# Fitting a minibinder to CheW

The site on CheW, a chemotaxis coupling protein from Burkholderiales, posed a mixed chemical problem. Nonpolar side chains lay among charged residues and flexible-looking loops, so a binder had to cover oily surface without stranding polar groups away from water. All binding effects and structures described here came from prediction, not laboratory measurement.

Target sequence: MSKSAEFITFYLGDFFFGIIATDVMELNRDLKITPVPKSPKTIRGIVNLRGEIVPAINMHERFKLDSSCPEDGSISIILQSGNLTIAALVDDVGEIIALHQDTFEPPPKNFPETSKELIVGVHKLPNRLLLIVDAKRIASDLTQPQYLHQPEQALLALQQ

Starting binder, 87 residues: PPERNFIFLVSKIEDGVIYKYFVNLVYTVDDDGDIDILDLYVFDENVELVGEYGEVVEDTPEAIVIKVDMKGAPPLYLTFLKEYLLQ

Co-folded model of the target and the binder:
């Protein structure tokens, strides 16, 4: 018996996306986003979500789409990837869809290279494609290793 | 050269207390591969700006260490690996 998975679906312009439901913590329409000075266009800002600092990602910019339907009142999909939480700003959410792995296909070969690495694969639905993404790839800019340098360690490094 | 961003979240544990920060580093890379730090902004979990670029205190082939001037607190020292800044 084939296994199926549930996807939270959402829209960015004319594109239809799905993300595995287990990556989604909640949906929110009322986030107060604080702008960050000199941030890239992909970072709309940051929010305090129940005492946690959460980056708000402009998903049109993240996927390098030519936005054709910019709207106020975007919906936030709160995603979890490991110990990182992000707010993915999307145009609207669709239904939760359960899909069998049998309809899963790898990303299209001609998908634009600037967004290609973000797409896990596709499901062909009767009249459209569902582009599968995951929280890890969306948040990959924010999870690269960095660390705080202790003052003592800085002094030791300078003594070399 | 065009401005680049390096954005991340970082945690500091001090005396059993966890402090979390959102960091936006703004920098350039010239044609010779030399990195120039322009700005750095640090926000705390209350989404308040609590730190800004102070100075580079270490610049080795592998890493840059930046002293961050913190509001009402001792400086932070952040280490950035060059292999990630040059990507």
């Amino acid at each position: 018996m084939s296994k199926s998975a549930e996807f939270i679906t959402f829209y960015l312009g004319d594109f239809f996306f799905g993300i595995i439901a287990t990556d989604v913590m909640e949906l929110n329409r009322d986030l107060k986003i604080t702008p960050v000075p000199k941030s890239p266009k992909t970072i709309r800002g940051i929010v305090n979500l129940r005492g946690e600092i959460v980056p708000a990602i402009n998903m049109h910019e993240r996927f390098k789409l030519d936005s054709s339907c910019p709207e106020d009142g975007s919906i936030s999909i709160i995603l979890q990837s490991g110990n990182l939480t992000i707010a993915a700003l999307v145009d609207d959410v669709g239904e939760i869809i359960a899909l069998h792995q049998d309809t899963f296909e790898p990303p299209p070969k001609n998908f634009p290279e600037t967004s290609k690495e973000l797409i896990v694969g596709v499901h062909k639905l009767p009249n459209r494609l569902l582009l599968i993404v995951d929280a890890k790839r969306i948040a990959s800019d924010l999870t690269q290793p960095q660390y705080l340098h202790q003052p003592e360690q800085a002094l030791l490094a300078l003594q070399q | 050269p065009p401005e680049r961003n390096f954005i991340f979240l970082v945690s500091k544990i001090e005396d059993g207390v966890i402090y979390k920060y959102f960091v936006n580093l703004v920098y350039t890379v010239d044609d010779d591969g030399d990195i120039d730090i322009l700005d750095l902004y640090v926000f705390d979990e209350n989404v308040e700006l609590v730190g800004e670029y102070g100075e580079v205190v270490e610049d080795t082939p592998e890493a840059i260490v930046i002293k961050v001037d913190m509001k009402g607190a001792p400086p932070l020292y952040l280490t950035f690996l060059k292999e990630y800044l040059l990507q």

Each candidate carried substitutions in the binder and was compared with the parent sequence, the best design up to that point.

## Candidate 1

Changing phenylalanine 6 to leucine, phenylalanine 43 to tyrosine and leucine 76 to isoleucine gave a much poorer predicted binder. No reliable complex emerged. In the parent, Phe43 on strand 3 had covered target Val36, Pro37 and Ile46, where a hydroxyl might have lacked a partner. Binder Phe6 and Leu76 had touched target Gln144 and Leu148, respectively.

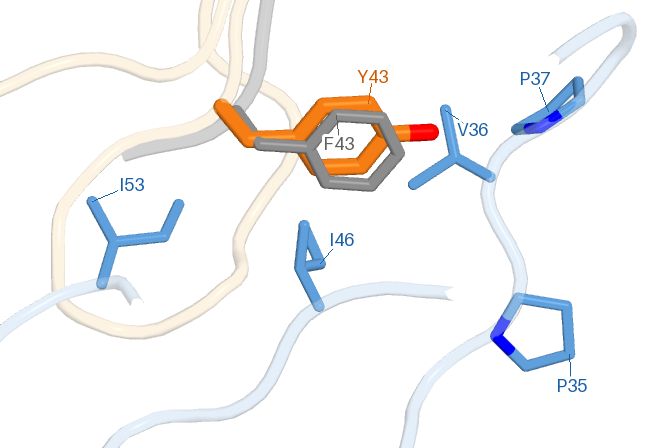
Phenylalanine 43 to tyrosine near target Val36, Pro37 and Ile46, with the old side chain gray, the new one orange and target residues blue. Dashes in these pictures mark polar contacts in a single prediction; the text follows the consensus of the predictions, so the two can differ.

## Candidate 2

With isoleucine 7 to leucine, phenylalanine 22 to leucine and asparagine 24 to arginine, predicted binding was far weaker. The model could not place the binder confidently. On strand 2, Phe22 had spanned target Val36, Ile46, Ile53 and Pro55, while Asn24 hydrogen-bonded to the backbone of target Pro37. Binder Ile7 had rested on target Pro40 and Leu142. Any of these fits might have suffered.

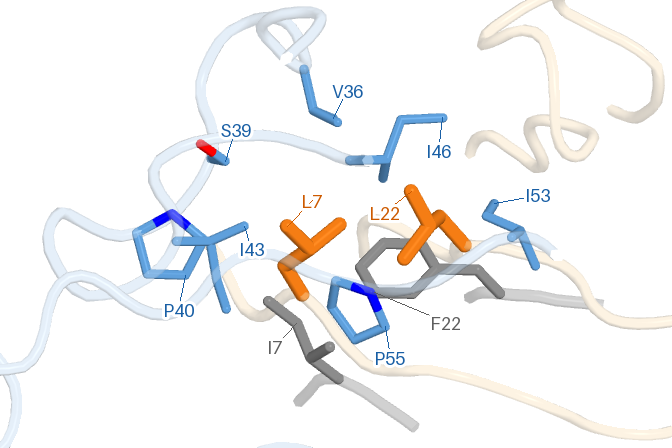
Isoleucine 7 to leucine and phenylalanine 22 to leucine near target Pro40, Ile46 and Ile53.

## Candidate 3

Together, aspartate 39 to glutamine, phenylalanine 43 to leucine and tyrosine 84 to phenylalanine were predicted to be very harmful. The binding orientation became uncertain. Neutral glutamine could not reproduce the salt bridge from binder Asp39 to target Lys38, and leucine offered less surface than the ring at 43.

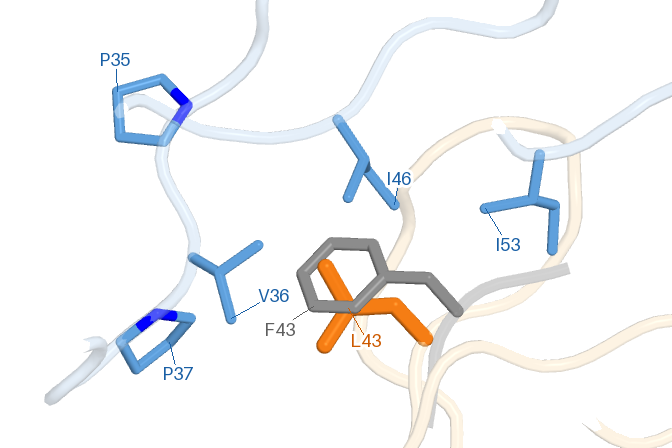
Phenylalanine 43 to leucine near target Val36, Pro37 and Ile46.

## Candidate 4

The combination of phenylalanine 6 to tyrosine, phenylalanine 8 to isoleucine and phenylalanine 22 to leucine was expected to be a much weaker binder. No dependable arrangement was found. Leu22 recurred from candidate 2, suggesting that it underfilled the target's nonpolar patch, although the strand 1 changes beside target Gln144 and Gln146 could also have mattered.

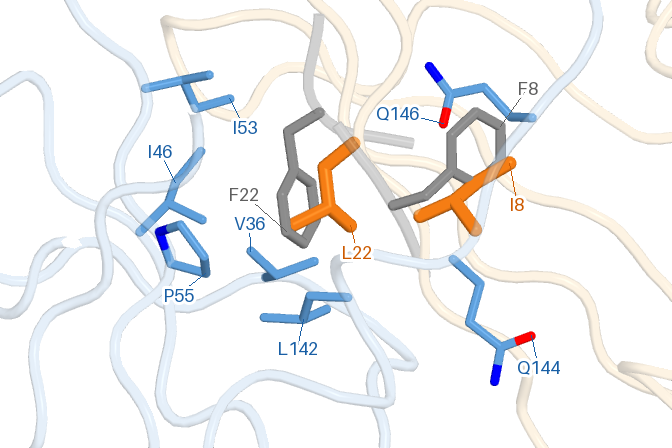
Phenylalanine 22 to leucine and phenylalanine 8 to isoleucine near target Ile46, Ile53 and Gln146.

## Candidate 5

Glutamate 45 to arginine, valine 47 to proline and threonine 79 to valine left predicted binding about the same. In the binder's loop, Arg45 hydrogen-bonded to target Asn48 and Gly51, but Pro47 kept only target Thr34 and Ile46 as neighbors. Binder Val79 lost a backbone hydrogen bond to target Tyr147 while reaching target Leu158. Gains and losses may have cancelled.

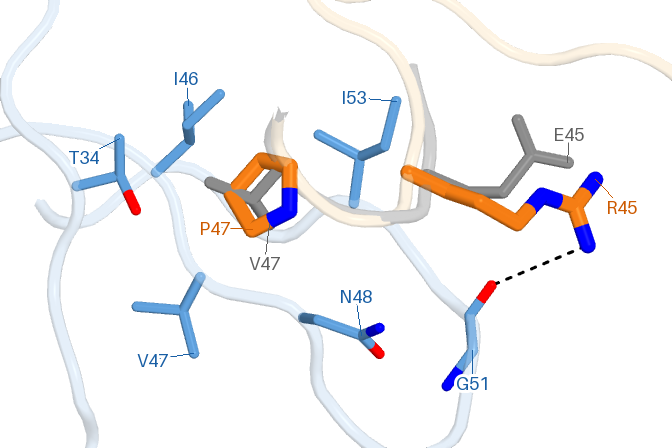
Valine 47 to proline and glutamate 45 to arginine near target Thr34, Asn48 and Gly51.

## Candidate 6

Predicted binding was much weaker after leucine 9 to glutamate, glutamate 58 to aspartate and leucine 78 to isoleucine. The complex could not be modelled with confidence. Binder Leu9 had lain against target Ile53, Pro55 and Leu84, so the cost of burying a carboxylate there was a plausible cause.

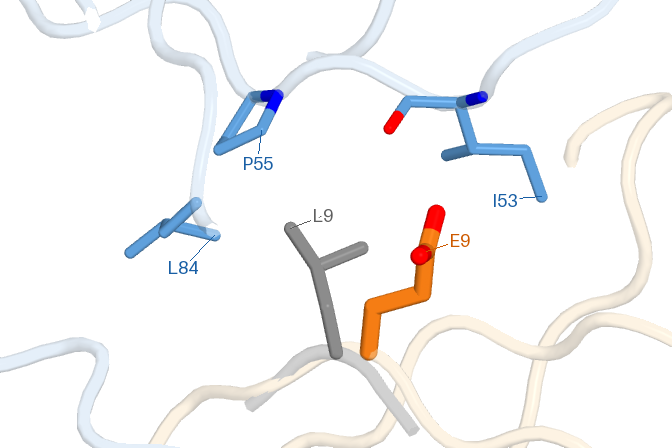
Leucine 9 to glutamate near target Ile53, Pro55 and Leu84.

## Candidate 7

Valine 10 to isoleucine, lysine 12 to tyrosine and tyrosine 84 to tryptophan were predicted to be harmless. Binder Ile10 preserved the contact with target Leu148, whereas Tyr12 lost it. On the binder's helix, Trp84 left target Pro145 and only grazed target Gln146. The lost contacts seemed dispensable.

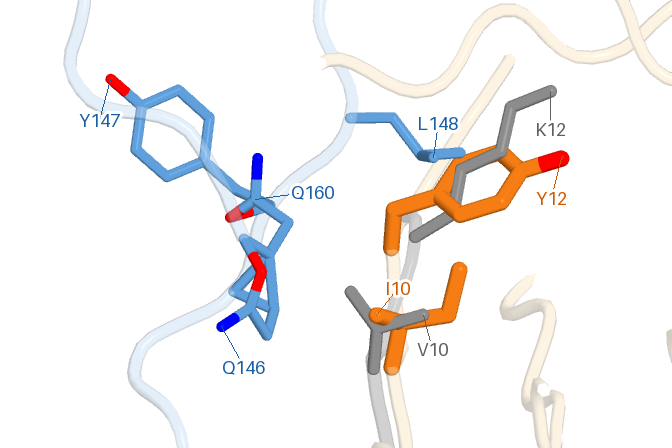
Valine 10 to isoleucine and lysine 12 to tyrosine near target Tyr147 and Leu148.

## Candidate 8

Predicted binding hardly changed with tyrosine 41 to phenylalanine, valine 57 to methionine and leucine 81 to serine. Binder Phe41 still lay against target Pro37 and Lys38, suggesting that the hydroxyl had added little. Binder Met57 made no lasting contact, and Ser81 met target Tyr147.

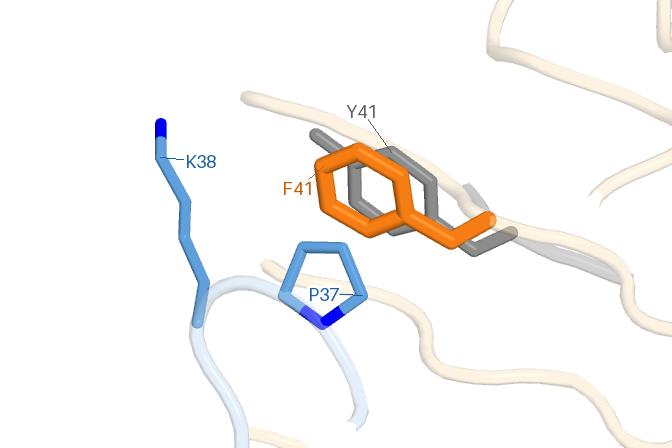
Tyrosine 41 to phenylalanine near target Pro37 and Lys38.

## Candidate 9

Phenylalanine 6 to tryptophan, phenylalanine 22 to tyrosine and valine 65 to alanine produced a far poorer predicted binder. Its placement was unresolved. Binder Tyr22 would have brought a hydroxyl toward target Ile46 and Ile53, whose side chains could not hydrogen-bond, while Ala65 shortened a side chain that had touched target His149.

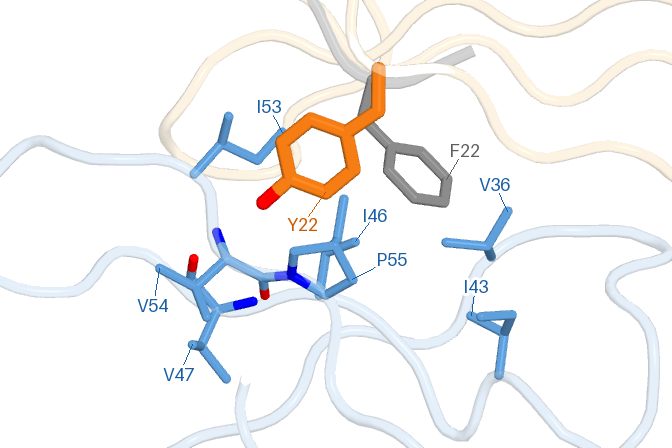
Phenylalanine 22 to tyrosine, laid onto the parent's pose, near target Val36, Ile46 and Ile53.

## Candidate 10

The set of isoleucine 7 to leucine, lysine 12 to arginine and threonine 79 to valine was predicted to be very harmful. Binder Leu7 kept target Pro40 but exchanged target Leu142 for Ile43. Binder Arg12 and Val79 made no persistent contact. Candidate 5 had tolerated Val79, which cast some suspicion on leucine's different branching at 7.

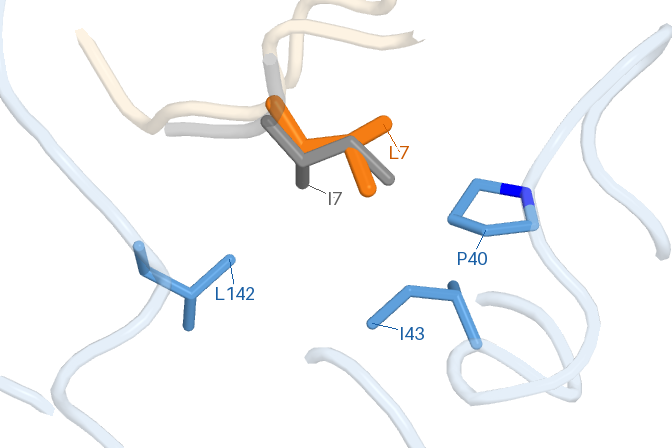
Isoleucine 7 to leucine near target Pro40, Ile43 and Leu142.

## Candidate 11

With glutamate 3 to glycine, phenylalanine 6 to threonine and glutamate 58 to tryptophan, the design was expected to be a far weaker binder. No trustworthy pose remained. The binder's glutamates had only brushed target Lys38 and Ala157, and its Phe6 had met target Gln144, so the contacts offered little explanation.

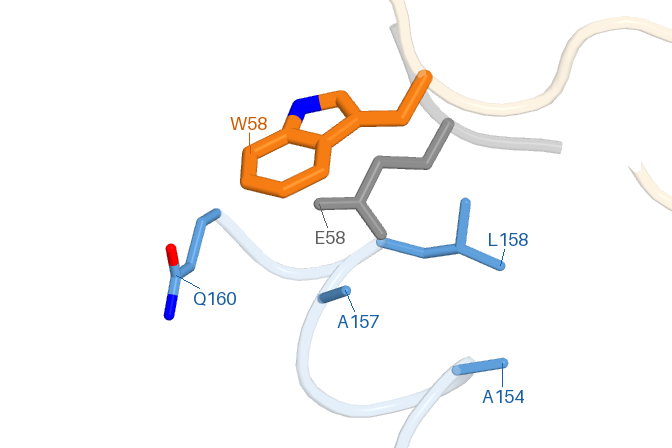
Glutamate 58 to tryptophan near target Ala154, Ala157 and Leu158.

## Candidate 12

Glutamate 45 to serine, valine 47 to threonine and tyrosine 84 to aspartate gave a better predicted binder. Thr47, similar in shape to valine, kept the packing on target Thr34, Ile46, Val47 and Asn48 and added a hydrogen bond to Thr34. The backbone of binder Ser45 bonded to target Asn48, while binder Asp84 had no stable contact.

The pose shifted, pairing the backbones of binder Leu9 and target Gln146. The loop's new hydrogen bonds plausibly helped, though no substitution was tested alone. All three were carried into the new parent sequence.

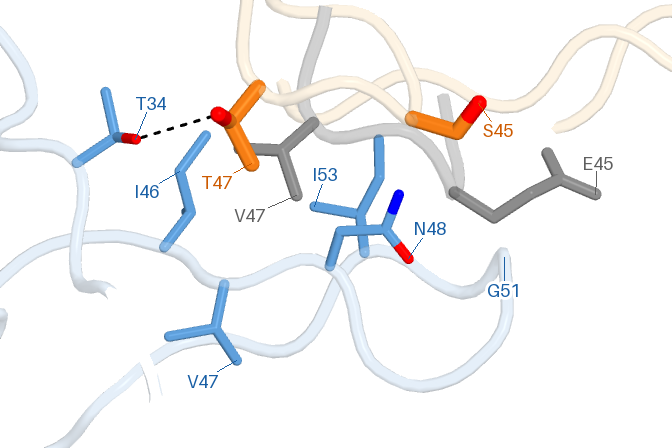
Valine 47 to threonine and glutamate 45 to serine near target Thr34, Ile46 and Asn48.

## Candidate 13

Predicted binding was weaker with isoleucine 7 to valine, leucine 9 to phenylalanine and threonine 79 to leucine. Binder Val7 retained target Pro40 and Leu142, and Leu79 reached target His149. Binder Phe9 spread across target Ile53, Val54, Pro55 and Leu84, but the pose moved, and binder positions 9 and 11 lost their backbone bonds to target Gln146 and Leu148. Extra packing apparently did not repay the lost pairing.

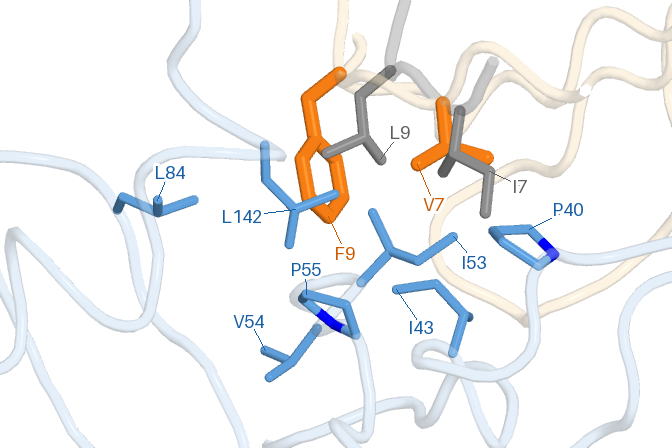
Leucine 9 to phenylalanine and isoleucine 7 to valine near target Pro40, Pro55 and Leu84.

## Candidate 14

A much poorer predicted binder resulted from asparagine 5 to glutamate, valine 10 to tryptophan and phenylalanine 43 to tryptophan. The model settled on no clear complex. Glutamate could not donate the side-chain hydrogen bond available to binder Asn5, which had engaged the backbone of target Lys38. Either tryptophan may also have crowded the interface.

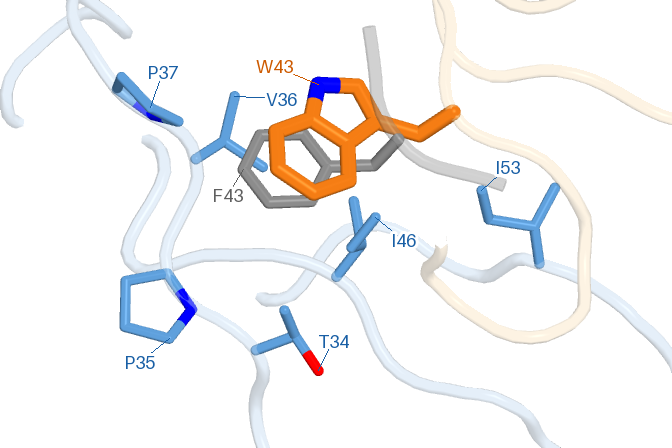
Phenylalanine 43 to tryptophan near target Val36, Pro37 and Ile46.

## Candidate 15

Isoleucine 13 to asparagine, tyrosine 41 to phenylalanine and threonine 47 to leucine were predicted to be roughly neutral. Binder Leu47 gave up the hydrogen bond to target Thr34 but reached target Ile53, perhaps an even trade. Binder Phe41 kept its contacts, and Asn13 stayed peripheral. The shifted pose lacked the backbone bond from binder Leu9 to target Gln146, so that bond alone did not seem decisive.

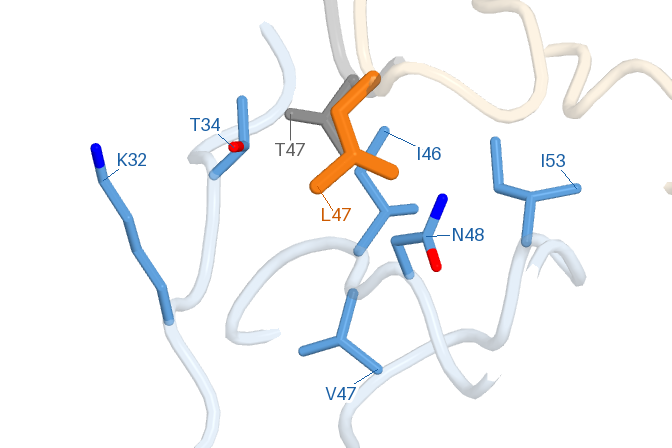
Threonine 47 to leucine near target Thr34, Ile46 and Ile53.

## Candidate 16

Isoleucine 7 to serine, tyrosine 21 to isoleucine and asparagine 46 to threonine made a poorer predicted binder. Small, polar Ser7 only skimmed target Pro40 and Leu142, probably leaving nonpolar surface poorly covered. Binder Ile21 gained target Leu158, Thr46 remained marginal, and the pose moved.

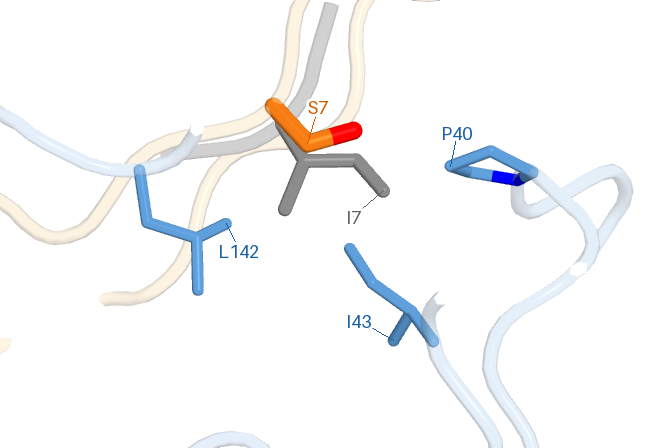
Isoleucine 7 to serine near target Pro40, Ile43 and Leu142.

## Candidate 17

Predicted binding was far weaker with phenylalanine 22 to tyrosine, threonine 47 to tryptophan and leucine 76 to tryptophan. No convincing pose was obtained. Tyr22 repeated the possible polar mismatch of candidate 9, and the bulky rings may not have fitted beside target Thr34 and Leu148.

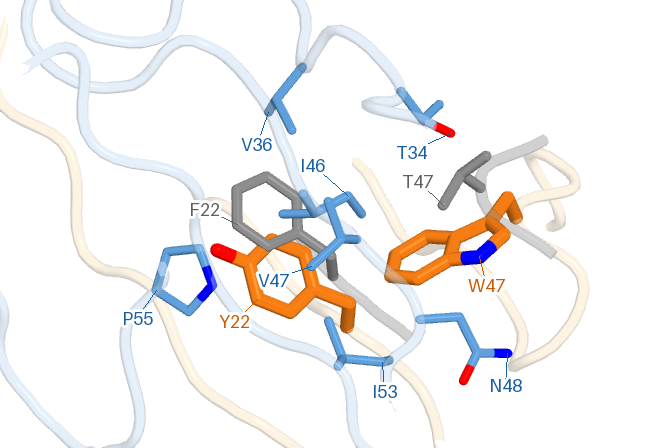
Threonine 47 to tryptophan and phenylalanine 22 to tyrosine near target Thr34, Ile46 and Ile53.

## Candidate 18

With phenylalanine 6 to alanine, isoleucine 7 to valine and phenylalanine 8 to glycine, the design was expected to be a stronger binder. Ala6 and Gly8 had little target contact, but the pose shifted so that the backbones of binder Val7 and Leu9 both bonded to target Thr143. Val7 packed on target Pro40 and Ile43, and Leu9 regained target Leu84.

Removing the rings may have let strand 1 pair more closely with the target. Context evidently mattered, since Val7 and other replacements of Phe6 had appeared in poorer predicted binders. All three substitutions were kept.

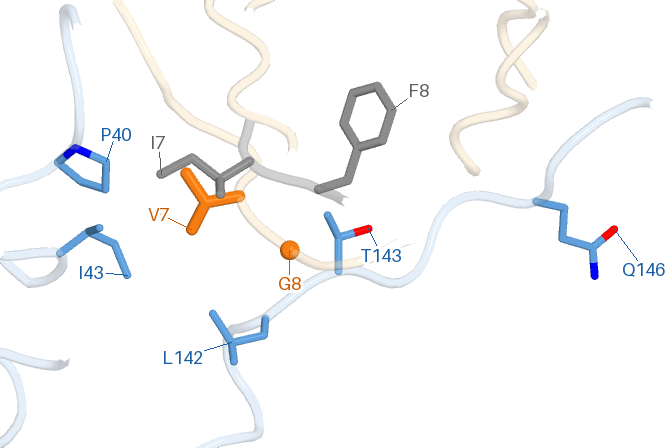
Isoleucine 7 to valine and phenylalanine 8 to glycine near target Pro40, Ile43 and Thr143.

## What the predictions favored

Candidate 18, which included the substitutions of candidate 12, was the best overall. It had a confidently modelled interface and was a far better predicted binder than the starting design.

Final binder: PPERNAVGLVSKIEDGVIYKYFVNLVYTVDDDGDIDILDLYVFDSNTELVGEYGEVVEDTPEAIVIKVDMKGAPPLYLTFLKEDLLQ

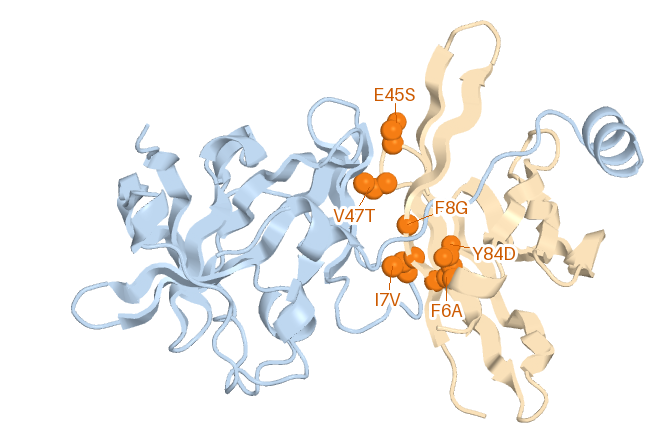
The final complex, with the target pale blue, the binder pale orange and side chains that differ from the start as orange spheres.

The predictions favored phenylalanine at binder positions 22 and 43, covering the target's nonpolar surface around Val36 and Ile46. Every candidate that altered either was a much poorer predicted binder, though other substitutions always came along. Around this core, binder Asn5 and Asn24 bonded to the backbone of the target's Pro37–Lys38 loop, Asp39 paired with its Lys38, and either tyrosine or phenylalanine served at binder position 41.

On binder strand 1, the models favored valine or isoleucine at 7 and leucine at 9, with small residues at 6 and 8 in the best combination. Backbone bonds from strands 1 and 6 held the target's Thr143–Leu148 segment. In the binder's loop, serine at 45 and threonine at 47 suited target Asn48 and Thr34, although leucine at 47 was tolerated.

The choices to avoid, on these predictions, were leucine or tyrosine at binder position 22, any of the tested replacements at 43, leucine or serine at 7, and charge or extra bulk at 9.